The binder, a nanobody, covered a helical face and the neighbouring strand of an EKC/KEOPS complex subunit from Mucoromycota. All structures here were computed, and each effect reflects a model's assessment of the interface, not a measurement.

Target: MDKTITLEIPLPNERLATIAARVIEVDKELKADQVKRTIAAEGNILKVRFDCYTTKMLRVSVNSFLEYLTMVTRTMEAFQ

Starting nanobody, numbered sequentially: EVQLVESGGGLVQAGGSLRLSCVASGITISDDLVAWYRQPPGNERDWVATITDKIVAYADSVKGRFTVSRDNAKNTLYLQMNSLEPEDTATYYCWDNDNDIWGQGTLVTVSS

The target's strand offered I5, L7 and I9, while its helical face mixed hydrophobic V62, L66 and L69 with polar N63, E67, T70 and R74. Each mutant carried substitutions in the binder and was compared with the incumbent, the best design up to then.

T50V with D53A was predicted to destabilize the complex severely. In CDR2, T50 had rested on target L66 and D53 had formed a salt bridge with target R74. Alanine cannot pair with arginine, a plausible cost, but no reliable pose emerged.

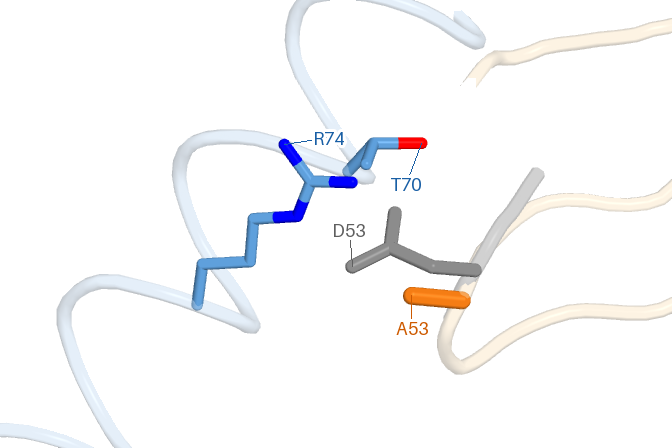
D53A (old side chain gray, new orange) near target T70 and R74 (blue). The close-ups each come from a single predicted structure, whose polar contacts are dashed; a bond that most other predictions lack is treated as absent in the text.

K54E with I55Q also brought a large predicted destabilization. Binder K54 had paired with target E77, and binder I55 had touched the target's I9, L66 and L69. The pose was uncertain, though charge reversal and a polar group among hydrophobic residues could both have hurt.

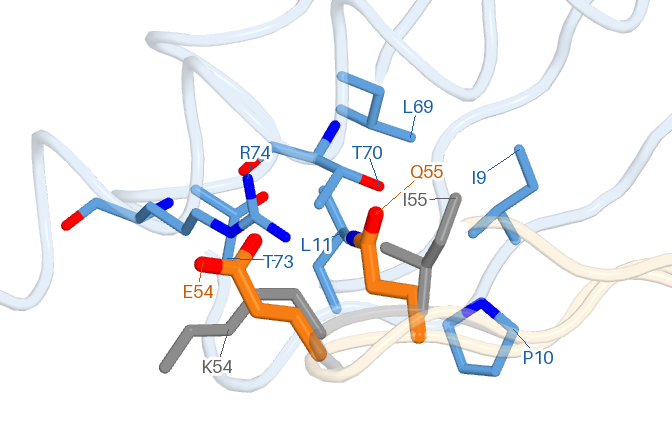
I55Q and K54E, overlaid on the earlier pose, near target I9, L69, T70 and R74.

L33T with T52I was predicted to be strongly destabilizing, leaving the binder without a dependable placement. L33, in CDR1, had lain against target L66 and E67. T52 had hydrogen-bonded to target T70, which isoleucine's side chain cannot do.

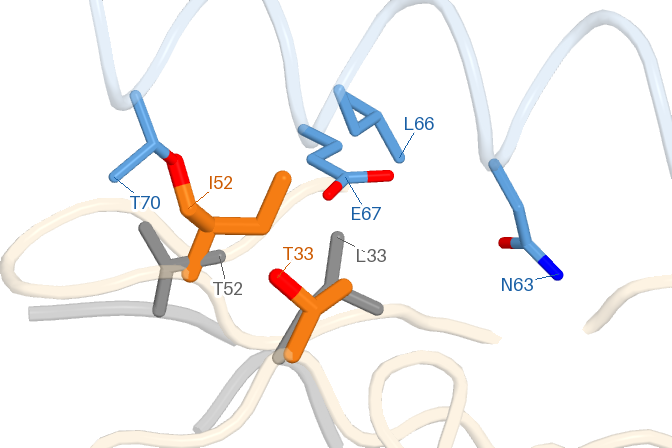
L33T and T52I beside target N63, L66, E67 and T70.

Combining K54S, I55T and N97K sharply destabilized the modelled complex, whose pose was unresolved. The shorter CDR2 side chains may have covered the helix poorly, and CDR3 gave up the asparagine that had hydrogen-bonded to target N63 and E67.

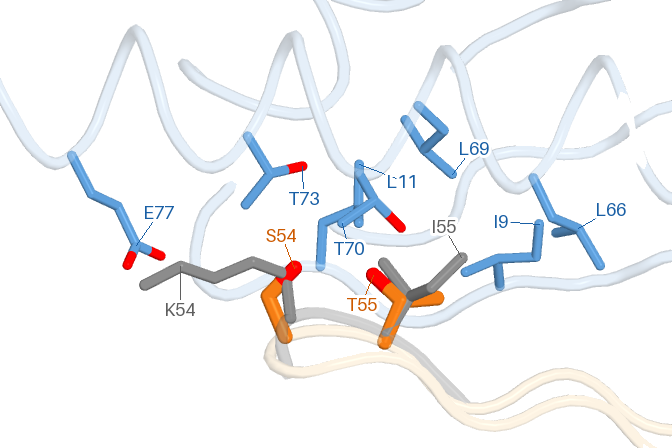
I55T and K54S, overlaid on the earlier pose, near target I9, L69, T70 and E77.

T52Y, K54N and I55Y were predicted to destabilize the complex greatly. The binder docked differently, with Y52 on target L66, Y55 on target I9 and P10, and N54 lacking a stable partner. The rings may have been too bulky for the original arrangement.

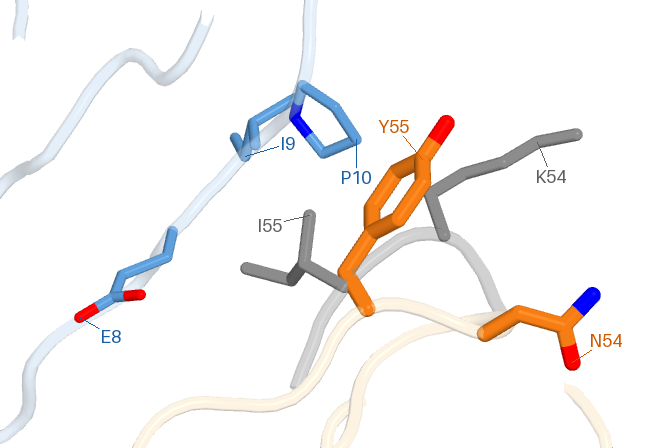
I55Y and K54N near target E8, I9 and P10, with the old binder overlaid on the new pose.

For L33P with K54N, the prediction was major destabilization and no trustworthy pose. Proline might have distorted CDR1, while asparagine lacked the charge that had paired with target E77.

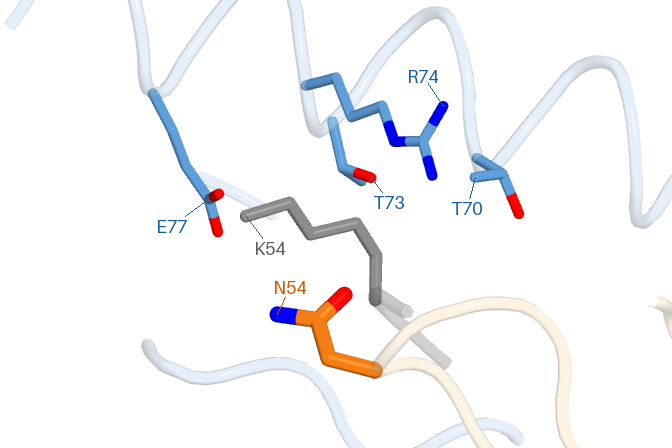
K54N beside target T70, T73, R74 and E77.

T52S, K54D and A57V likewise came out far less stable in the prediction, with no settled pose. Aspartate could have repelled target E77, and valine could have crowded the spot where alanine met target I9 and L66.

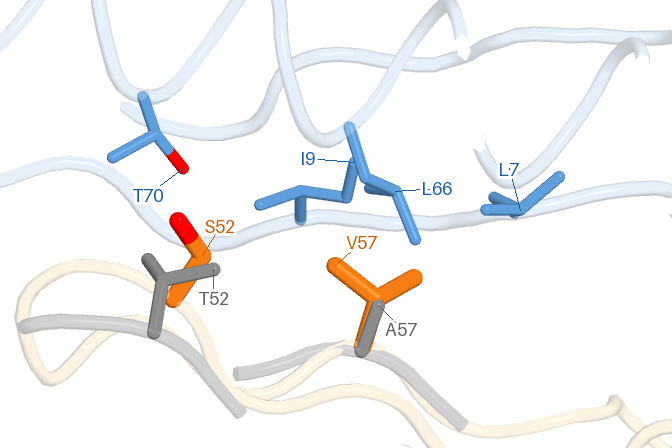
A57V and T52S, overlaid on the earlier pose, near target L7, I9, L66 and T70.

L33Q with V56L was predicted to stabilize the complex and became the incumbent. Q33 kept leucine's packing on target L66 and E67 and added hydrogen bonds to the backbone of N63 and E67. Binder Y37 gained a hydrogen bond to target N63 as binder N97 lost its own. Position 56 still only grazed the target, so glutamine was the likelier contributor.

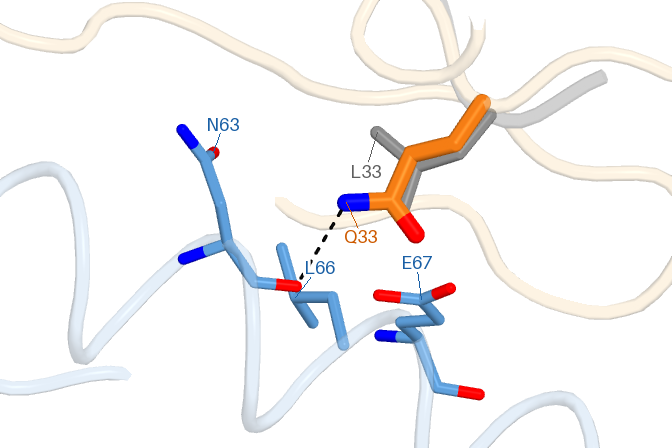
L33Q beside target N63, L66 and E67.

K54R, A57R and N97R heavily destabilized the predicted complex, and no convincing pose remained. Arginine preserved the charge at binder position 54, but at 57 it may have been too large and polar to fit against target I9 and L66.

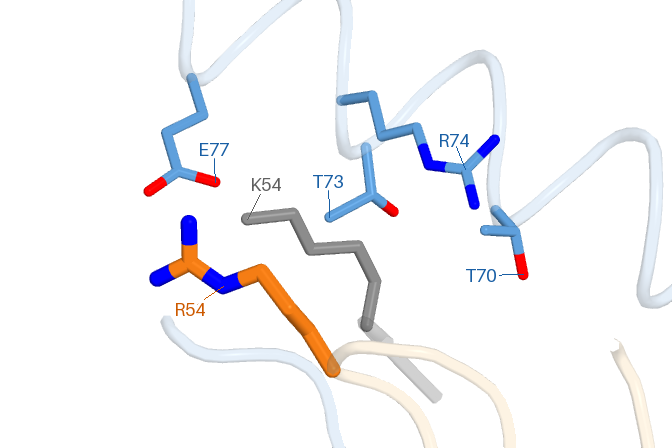
K54R, overlaid on the earlier pose, near target T70, T73, R74 and E77.

K54Y with W95Q was predicted to destabilize the complex. Y54 kept lysine's packing but traded the salt bridge with target E77 for a hydrogen bond. In CDR3, Q95 scarcely reached target N63, where tryptophan had rested, and binder D53 lost its salt bridge to target R74.

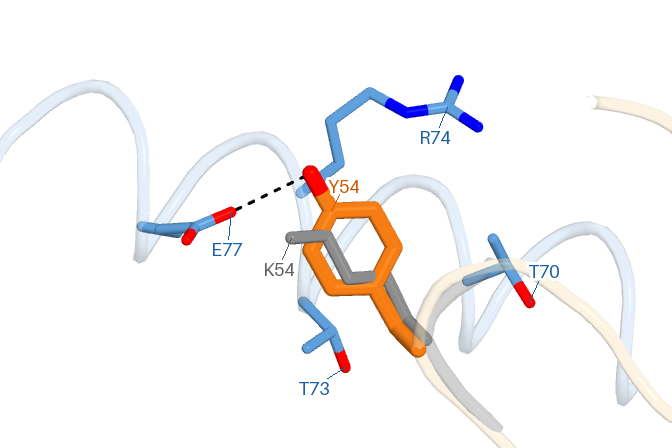
K54Y beside target T70, T73, R74 and E77.

A large predicted destabilization followed D53Y with N97L. Y53 lay on target T70, R74 and E77 and hydrogen-bonded to E77, while L97 met target N63. However, the R74 salt bridge was gone, and binder T52 and K54 stopped packing on T70, losses that may have outweighed the additions.

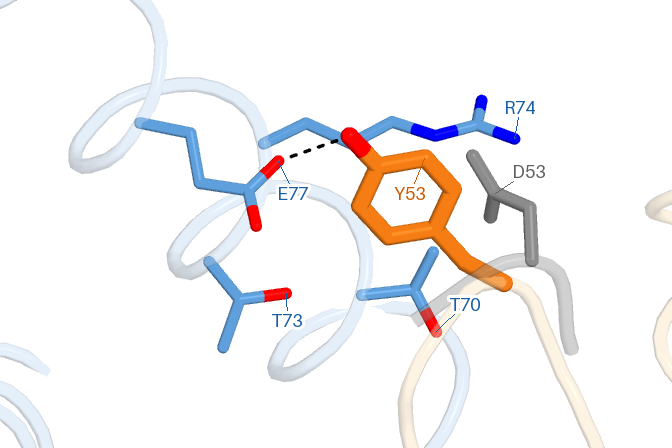
D53Y beside target T70, T73, R74 and E77.

Q33L with T52L was predicted to be highly destabilizing. No credible pose was found, but neither leucine could supply the side-chain hydrogen bonds previously made to the target's helix backbone and T70.

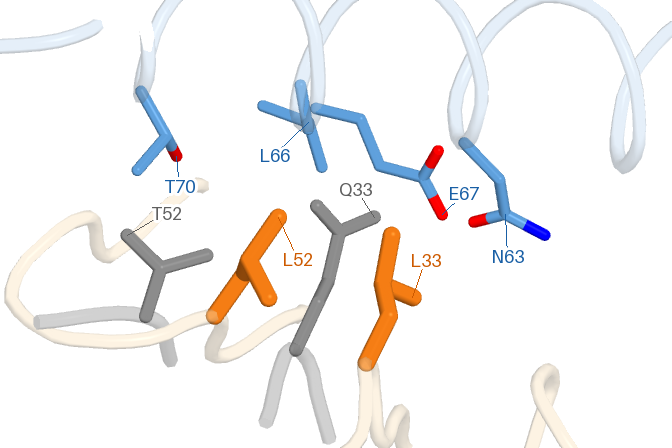
Q33L and T52L beside target N63, L66, E67 and T70.

T52S with I55L markedly destabilized the computed complex. Serine kept the hydrogen bond and packing with target T70, and leucine added target L66 to isoleucine's contacts with L69 and T70, so the contacts did not explain the drop.

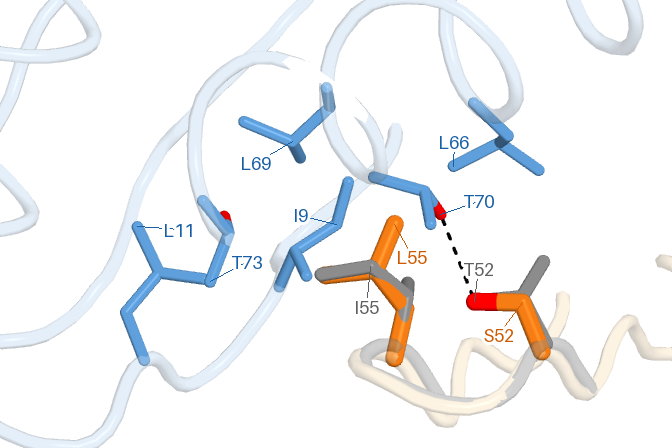
I55L and T52S near target I9, L66, L69 and T70.

T52Q with Y58S was predicted to stabilize the complex and was carried forward. The longer Q52 hydrogen-bonded to target E67 as well as T70, while binder Q33 shifted from L66 and E67 toward N63. Y58 had made no lasting contact, whereas S58 formed a backbone-to-backbone hydrogen bond with target E8 in the strand. Either gain could have been responsible.

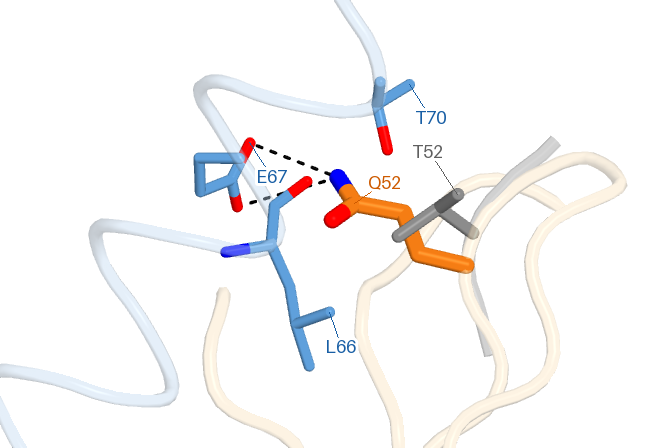
T52Q beside target L66, E67 and T70.

With K54Y and I55L, the predicted complex was greatly destabilized. Lysine had by then only brushed target E77; tyrosine hydrogen-bonded to it and touched target P12. L55 extended its packing from target L69 to I9 and T70. Binder D53 stopped packing on target R74, but the contacts hardly accounted for so large a decline.

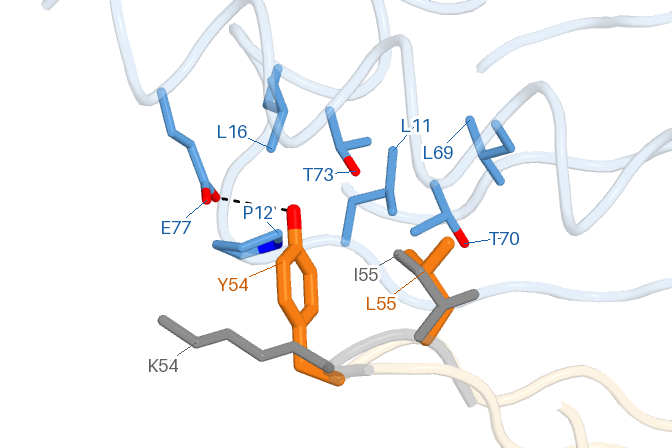
I55L and K54Y near target P12, L69, T70 and E77.

Q52T with K54Y was predicted to destabilize the complex. Threonine held target T70 but no longer reached E67, and binder Q33 returned to its earlier contacts. Y54 spread along the helix as binder D53 lost its packing on target T70 and R74. This suggested value in Q52, although the tyrosine confounded the comparison.

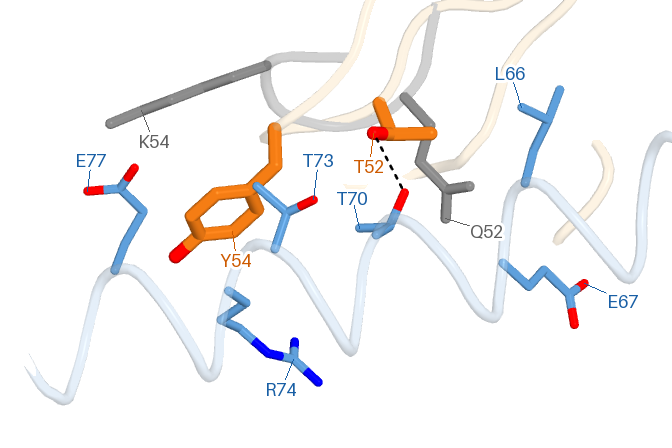
Q52T and K54Y near target E67, T70, R74 and E77.

D32N, I55L and N97S were predicted to stabilize the complex, giving a new incumbent. L55 added target T70 to the L69 contact. S97 hydrogen-bonded to target N63 instead of E67, and binder Q33 gained another hydrogen bond to N63. Neither residue at binder position 32 made steady contact. Because I55L had also appeared in far poorer mutants, the bonding around N63 was a plausible, unproven explanation.

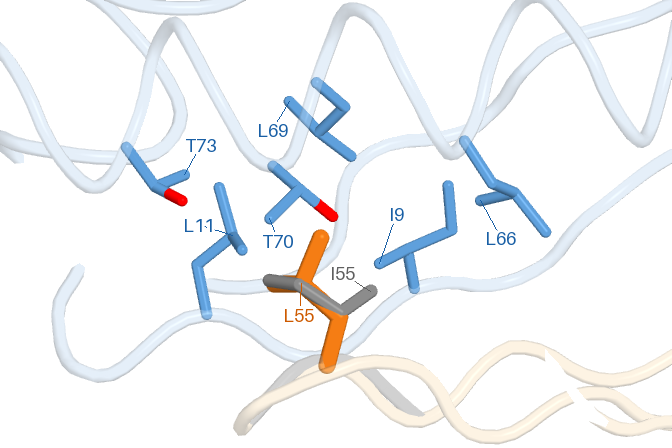
I55L near target I9, L66, L69 and T70.

Q33H with L56F produced a steep predicted destabilization. Histidine gave up glutamine's bonds to target N63 and bonded to E67, while binder Q52 lost its own bond to E67, perhaps through competition. F56 settled on target P10, which leucine had only skimmed.

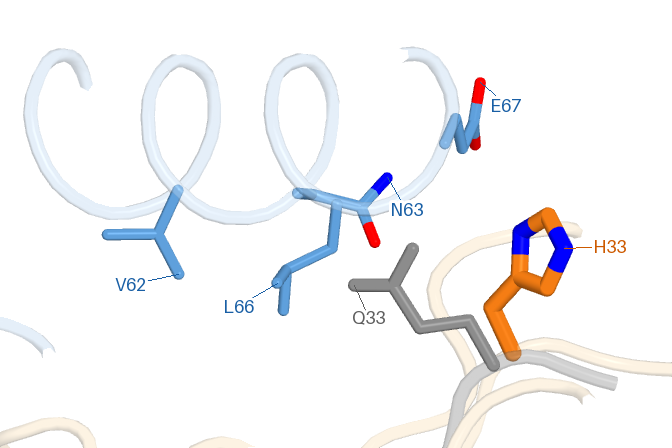
Q33H beside target V62, N63, L66 and E67.

The best design overall carried D32N, L33Q, T52Q, I55L, V56L, Y58S and N97S. Its interface was modelled with confidence and predicted to be far more stable than the original.

Final nanobody: EVQLVESGGGLVQAGGSLRLSCVASGITISDNQVAWYRQPPGNERDWVATIQDKLLASADSVKGRFTVSRDNAKNTLYLQMNSLEPEDTATYYCWDSDNDIWGQGTLVTVSS

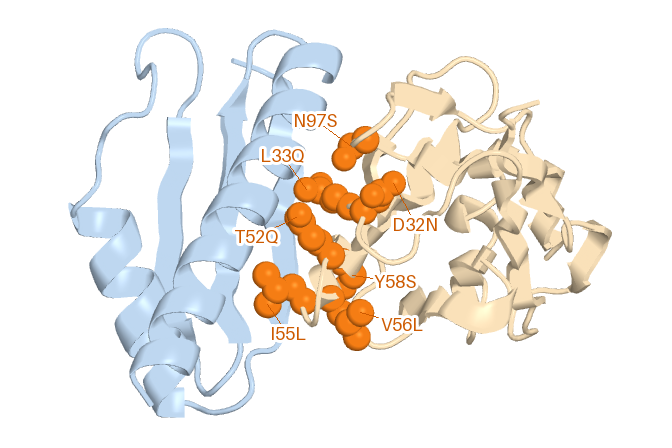
The final complex, target pale blue and binder pale orange, with side chains that differ from the start as orange spheres.

The predictions favored polar partners for the target's helix: binder Q33 and S97 at N63, Q52 spanning E67 and T70, and acidic D53 opposite R74. The hydrophobic patch was covered by binder W47 at target I5, L7 and V62, and by compact T50, L55 and A57 around I9, L66 and L69. Binder S58 and D60 bonded to the strand's backbone, while W95 lay on target R59 and N63.

Substitutions were never tested singly, so the cautions remained tentative. The predictions argued against hydrophobic or aromatic residues at binder position 52, polar ones at 55, larger ones at 57, and losing D53 or W95. They also favored keeping binder K54: despite its fading contacts, every mutant replacing it was predicted to destabilize the complex.